Client: The target is an MPN domain-containing protein from Nitrospirota.

Target sequence: MGSLTMSIVHPREVFKPLILMNAGAWICAHNHPSGDPTPSQEDRVLTSRLRQGADLLGITLLDHLILTDARCYSFADQGWPGA

Starting minibinder: QKEEIKELLKLIFPGFDADDDSIIKKIIKVLKKVYKAFKDIKDEEERDKKFKKYMKKKLSKSKEIVKFMKKGGAQIVISPNSFKKLVKLIEKNQ

Folding the sequences together gives this model.
């Protein structure tokens, strides 16, 4: 494929299983097939939305991880967007 | 039962394709190791810190999970309760 396929899940699809499982905390992760784990602008916006929604629902987002074959970016370690 | 385990994995991995039994077994092995690190911790804050630490370590170093995510493009949504349910279901089927 010329375009990388990333599954950007709508927040309601993320929170649905968390609510059903009565979760109080969670971690989300996605991969960058390019091998560069640096967050895109879209990743930062999504992370901010997910964290705000998680706080509203009382389901703490402990970390958002971006994974590649060799590297990992952690928003919790590197800094949350919009904070 | 295998179907119950597959349904729980679909909740944990929203893009999960349950047709690859060998990758399923490898994912379960990793998740069980993570659960063992926090299962006896009663304090919620300490438990969440351990969960975060070990999930980051296992996700960043597990080629099996990264390979699985490449195939499905799935965003992982994981909670401590998901691991407890998964391990209980696995033990029930042994």
């Amino acid at each position: 494929m010329g375009s990388l396929t990333m599954s950007i899940v709508h927040p309601r699809e993320v929170f649905k299983p968390l609510i059903l499982m009565n979760a109080g905390a969670w971690i989300c992760a996605h991969n960058h097939p390019s091998g560069d784990p640096t967050p895109s602008q879209e990743d930062r916006v999504l992370t901010s939305r997910l964290r705000q929604g998680a706080d509203l629902l009382g389901i703490t987002l402990l970390d958002h991880l971006i994974l590649t074959d060799a590297r990992c970016y952690s928003f919790a370690d590197q800094g949350w967007p919009g904070a | 039962q295998k179907e119950e385990i597959k349904e729980l994995l679909k909740l944990i991995f929203p893009g999960f394709d349950a047709d690859d039994d060998s990758i399923i077994k490898k994912i379960i092995k990793v998740l069980k190791k993570v659960y063992k690190a926090f299962k006896d911790i009663k304090d919620e804050e300490e438990r969440d810190k351990k969960f975060k630490k070990y999930m980051k370590k296992k996700l960043s170093k597990s080629k099996e999970i990264v390979k699985f995510m490449k195939k499905g493009g799935a965003q992982i949504v994981i909670s401590p309760n998901s691991f407890k349910k998964l391990v209980k279901l696995i033990e029930k089927n042994q």

Consultant: All structures and outcomes here come from a structure prediction model rather than measurement, so real binding may differ.

Client: The first trial changes the binder's D to E at position 48 and K to L at position 56. What happens?

Consultant: The result is a large predicted loss, so the starting design remains the reference. Both positions lie in helix 3. Binder D48 rests against target L62, while binder K56 touches target L65 and S74 and forms a salt bridge with target D77. The variant cannot be placed on the target with confidence. Leucine has no charge to pair with D77, which is a plausible cause, but the two mutations are not tested separately.

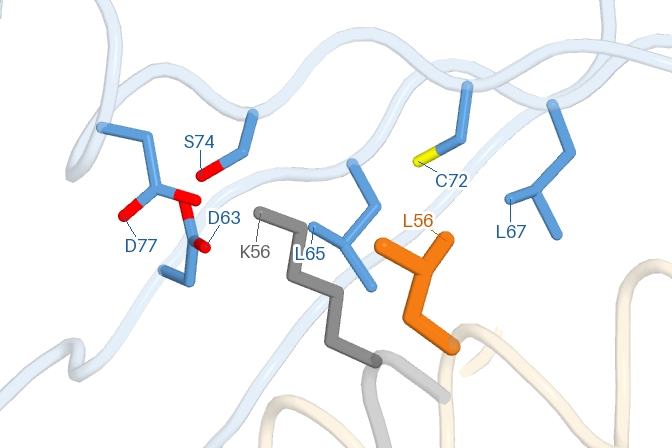
K to L at position 56, with the old side chain in gray, the new one in orange, and target D63, L65, L67, C72, S74 and D77 in blue. These views use one predicted model apiece and draw its polar contacts as dashes; the description keeps to bonds found in a majority of the models.

Client: What about K to E at position 33 with I to V at position 78?

Consultant: The calculation favors this pair, and both mutations enter the reference. Binder position 33, in helix 2, has no lasting contact with the target in either form. Position 78, in the binder's strand, keeps its backbone hydrogen bond to target I27, and the valine also packs against that residue. The smaller branched side chain may fit better there, though an indirect contribution from the charge reversal cannot be excluded.

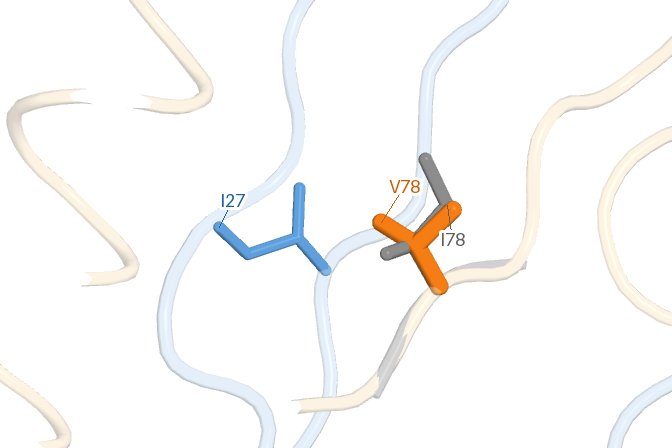
I to V at position 78, shown with target I27.

Client: And I to K at position 76 with S to D at position 79?

Consultant: That gives a predicted loss, and neither is kept. In the reference, binder I76 makes a backbone hydrogen bond with target A29, and binder S79, in the loop after the strand, lies against target W26. No reliable complex emerges for the variant. Placing charges beside largely nonpolar residues may be costly, because charged groups must give up water, but either mutation could be responsible.

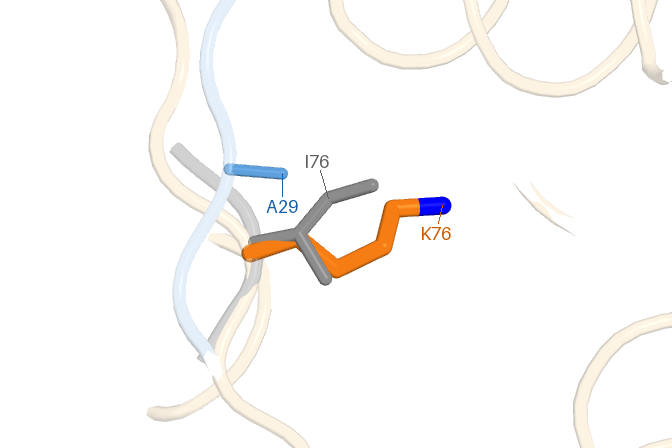
I to K at position 76, shown with target A29.

Client: How does L to M at position 11 fare alongside K to R at position 85?

Consultant: The prediction is essentially unchanged, so the reference stands. In binder helix 1, methionine keeps leucine's contact with target P17 and also reaches target M21. In helix 5, arginine gives up the contact lysine makes with that same M21. These changes might offset each other, or both might matter little.

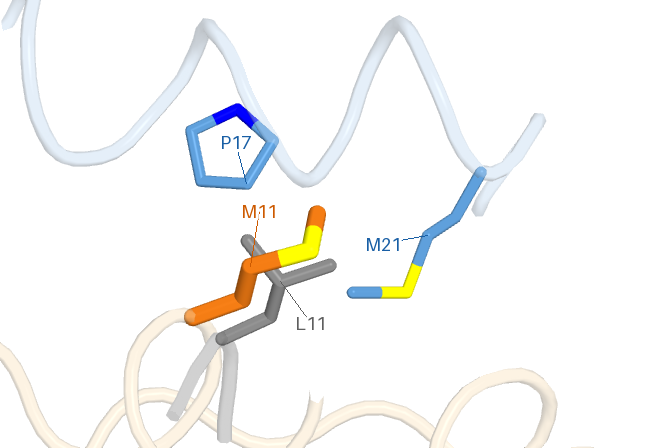
L to M at position 11, with target P17 and M21.

Client: What does E to K at position 45 do?

Consultant: It is neutral in the calculation and is not carried forward. Neither side chain engages the target steadily from this spot in helix 3. Elsewhere, binder I76 gains packing with target A29 and binder L11 loses it with target P17, with no evident net benefit.

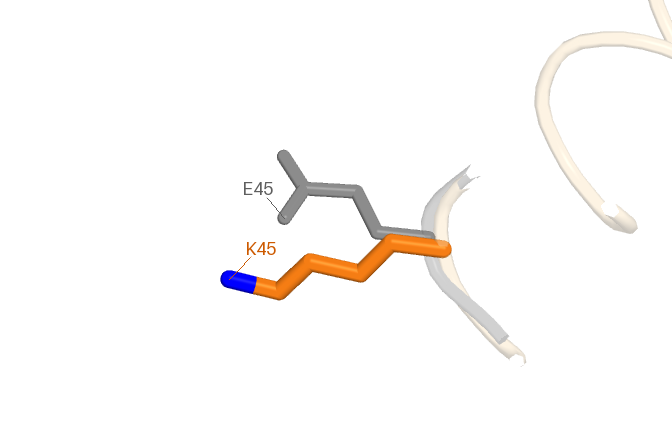
E to K at position 45, with no target residue near enough to draw.

Client: What about K to N at position 52?

Consultant: It is strongly disfavored by the calculation and is dropped. Binder K52, in helix 3, lies across target I27, L62 and D63, whereas the asparagine variant has no dependable placement. Lysine offers a hydrocarbon stem to nonpolar neighbors and a positive tip that suits a nearby aspartate. Asparagine may be too short and polar to cover that patch.

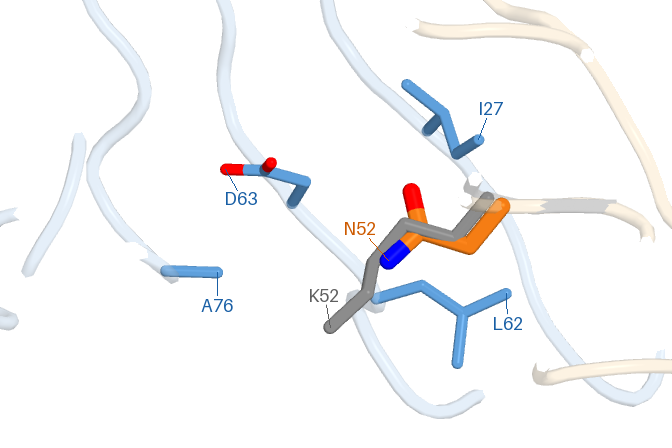
K to N at position 52, with target I27, L62, D63 and A76.

Client: And D to N at position 48?

Consultant: Neither a gain nor a loss is predicted, and the reference keeps aspartate. Asparagine is similar in size and touches target L62 as aspartate does, so the negative charge seems dispensable. This casts some suspicion on position 56 in the first trial, although it does not clear the longer glutamate at position 48.

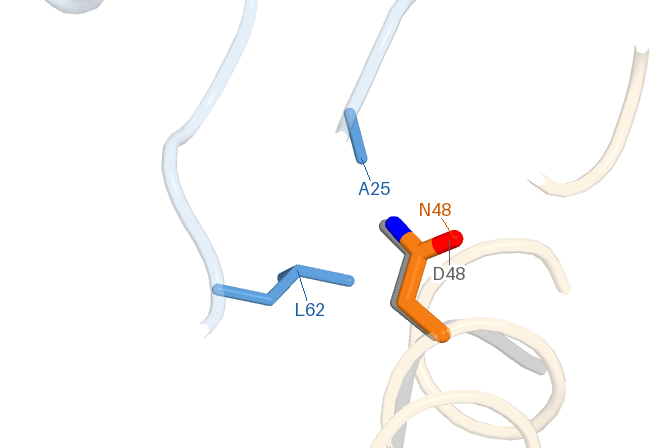
D to N at position 48, with target A25 and L62.

Client: How does S to F at position 79 turn out?

Consultant: A large loss is predicted, so serine stays. The small binder S79 sits against target W26, and with phenylalanine the model finds no convincing arrangement of the two proteins. The ring probably needs more room than is available. The earlier trial containing aspartate here is also consistent with a preference for something small and uncharged.

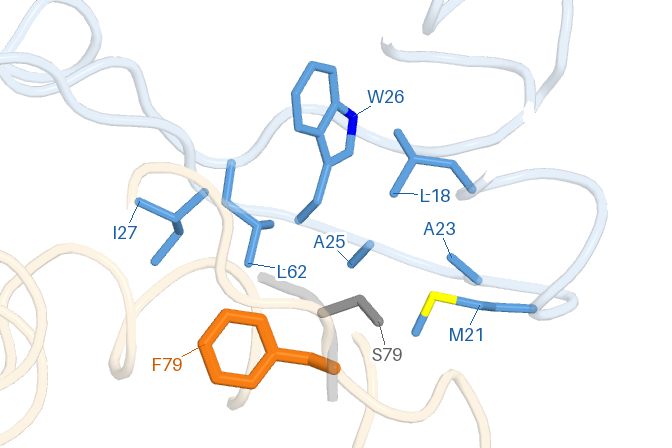
S to F at position 79, with target L18, M21, A23, A25, W26, I27 and L62.

Client: What comes of L to V at position 11?

Consultant: It comes out level with the reference in the calculation, and leucine is retained. Valine still reaches target P17 despite being shorter. Together with the methionine variant, this suggests that the position accepts nonpolar side chains of several shapes.

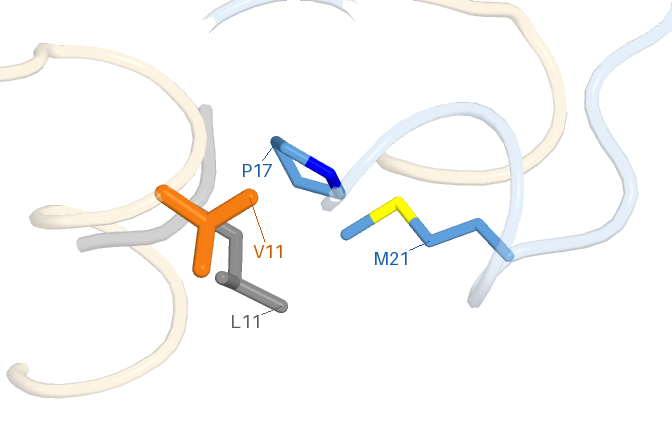
L to V at position 11, with target P17 and M21.

Client: And V to T at position 66?

Consultant: The calculation disfavors it, so it is set aside. Binder V66, in helix 4, only grazes target T68 and D69, yet the variant's position on the target becomes uncertain. Such light contacts do not readily explain the loss. Threonine has nearly valine's shape but replaces a methyl with a hydroxyl, so the added polarity may be the problem.

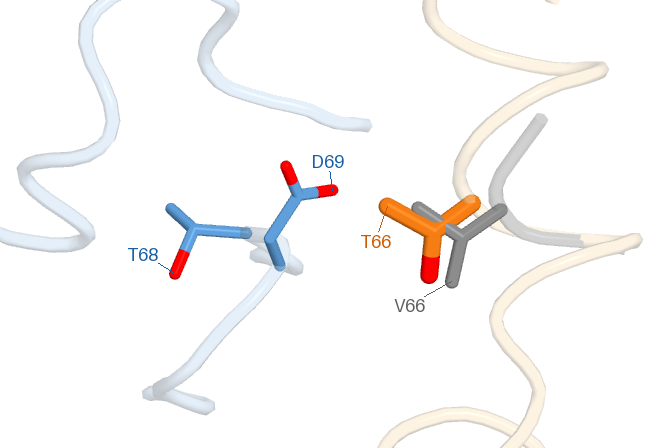
V to T at position 66, with target T68 and D69.

Client: What happens with I to M at position 76?

Consultant: This brings a predicted gain and becomes the reference. The strand's backbone hydrogen bond to target A29 persists, while binder M69 loses contact with target N31 and binder S82 with target M21. These contacts do not account for the gain. An unbranched, flexible side chain may settle more easily here, provided it is nonpolar, a qualification the earlier lysine variant suggests but cannot prove.

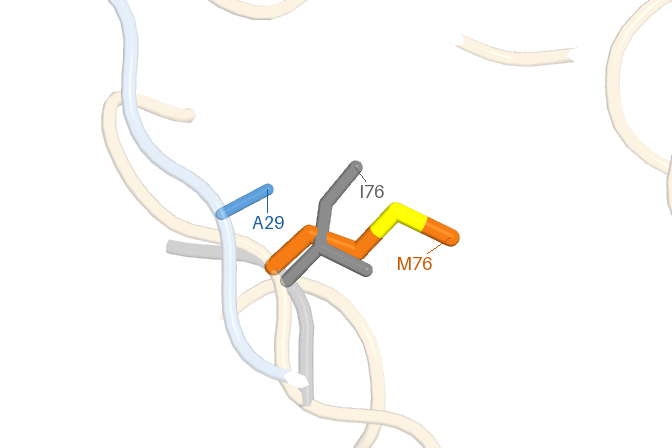
I to M at position 76, shown with target A29.

Client: How about K to H at position 52?

Consultant: The predicted outcome is about the same, and lysine stays. In the current reference, binder K52 touches target L62 and D63. Histidine keeps both, adds target I27 and forms a hydrogen bond to D63, while binder M76 gains packing with target A29. Its ring may cover this patch in a way asparagine cannot. Extra contacts, however, do not automatically improve a design.

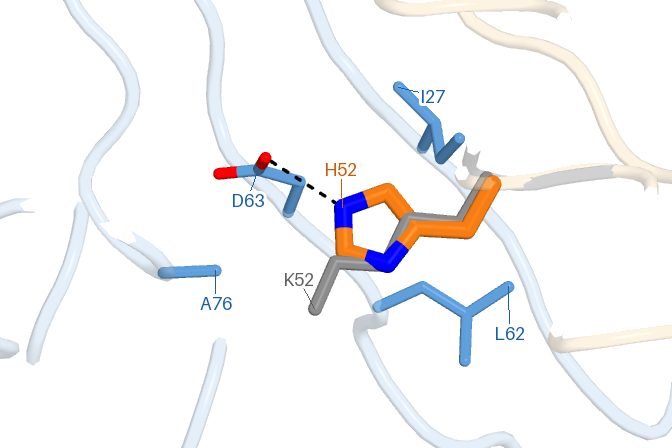
K to H at position 52, with target I27, L62, D63 and A76.

Client: What does M to G at position 69 do?

Consultant: It produces a large predicted loss and is not adopted. From helix 4, binder M69 reaches target A29, H30 and L67, and the glycine variant yields no trustworthy complex. Glycine removes the whole side chain and also tends to destabilize helices, so both lost packing and a looser helix could contribute.

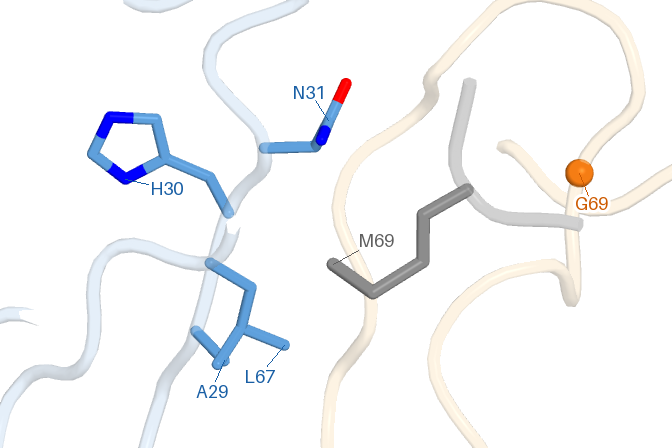
M to G at position 69, with the variant overlaid on the earlier design's pose beside target A29, H30, N31 and L67.

Client: And V to I at position 66?

Consultant: The calculation shows no real preference, so valine remains. In this reference, binder V66 packs against target L67 and T68, and isoleucine does likewise. Set beside the threonine result, this suggests that nonpolar character matters more here than a small change in size.

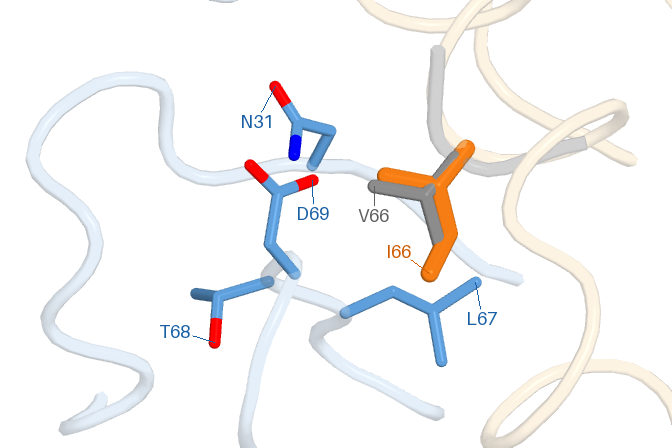
V to I at position 66, with target N31, L67, T68 and D69.

Client: What about P to L at position 14?

Consultant: Leucine is favored by the calculation and joins the reference. The proline in this binder loop has no persistent target contact, whereas leucine meets V14 in a target helix. The gain plausibly comes from this new hydrophobic contact, though releasing proline's constraint on the backbone could also help.

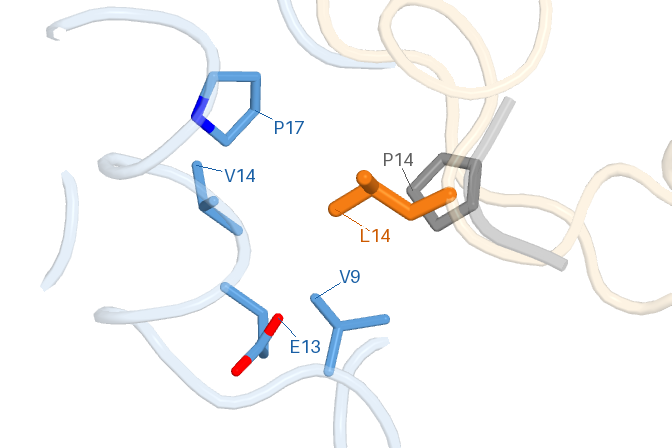
P to L at binder position 14, with target V9, E13, V14 and P17.

Client: How does F to I at position 83 fare?

Consultant: It gives a large predicted gain and is carried forward. Neither side chain at this helix 5 position makes sustained contact with the target, so the effect appears indirect. Binder F51 now meets target W26, and binder N81 and K85 pack against target M21, while binder S60 loses target C72. Replacing the bulky ring may let the binder's helices settle better against the target.

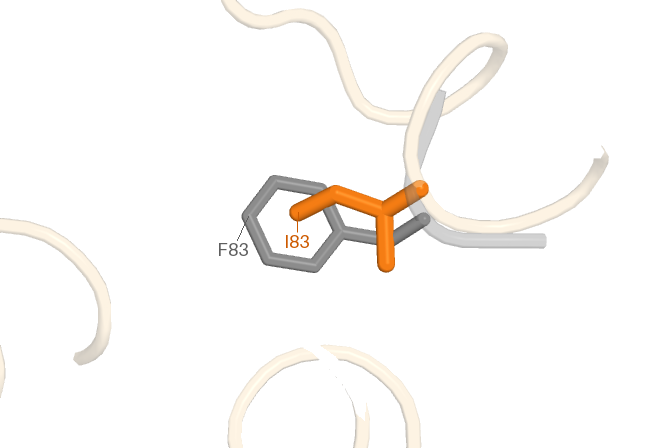
F to I at position 83, with no target residue near enough to draw.

Client: Which design is best overall?

Consultant: The one from that trial, a large predicted gain over the start, with a confidently modelled interface. It carries P to L at position 14, K to E at position 33, I to M at position 76, I to V at position 78 and F to I at position 83.

Final sequence: QKEEIKELLKLIFLGFDADDDSIIKKIIKVLKEVYKAFKDIKDEEERDKKFKKYMKKKLSKSKEIVKFMKKGGAQMVVSPNSIKKLVKLIEKNQ

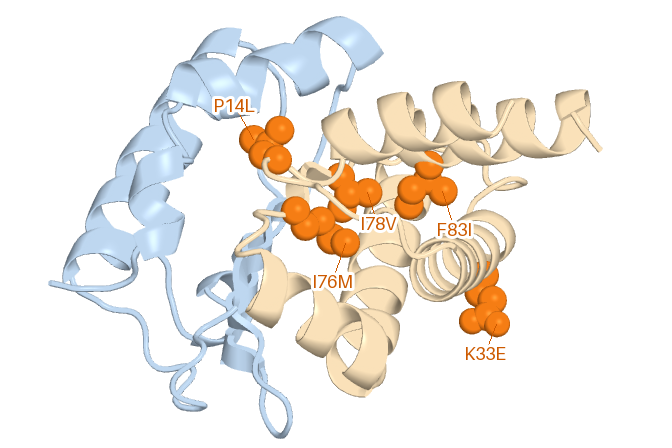
The whole final complex, with the target in pale blue, the binder in pale orange and the side chains that differ from the start as orange spheres.

Client: So what does this target want from a binder?

Consultant: The predictions favor a short strand paired with the target's own, surrounded by nonpolar packing. Binder M76 and V78 make backbone hydrogen bonds to target A29 and I27, binder V77 meets target V14, L18 and W26, and a small serine at position 79 fits against W26.

Around that strand, the modelled interface uses hydrophobic binder residues F51, M55, L59, V66 and M69 to cover the surface around target I27, A29, L62 and L67. Lysine or histidine suits binder position 52, and lysine at 56 preserves the salt bridge to target D77. Nonpolar side chains at binder positions 8, 11 and 14 line the target helix bearing V14, P17 and M21. Binder N81 hydrogen-bonds to the backbone of target M21 and N22, and isoleucine is favored over phenylalanine at binder position 83, apparently for its effect on other residues.

The calculation argues against asparagine at binder position 52, threonine at 66, glycine at 69 and a bulky ring at 79. With less certainty, since those mutations come in pairs, it also argues against losing the lysine at 56 or placing charges at 76 and 79.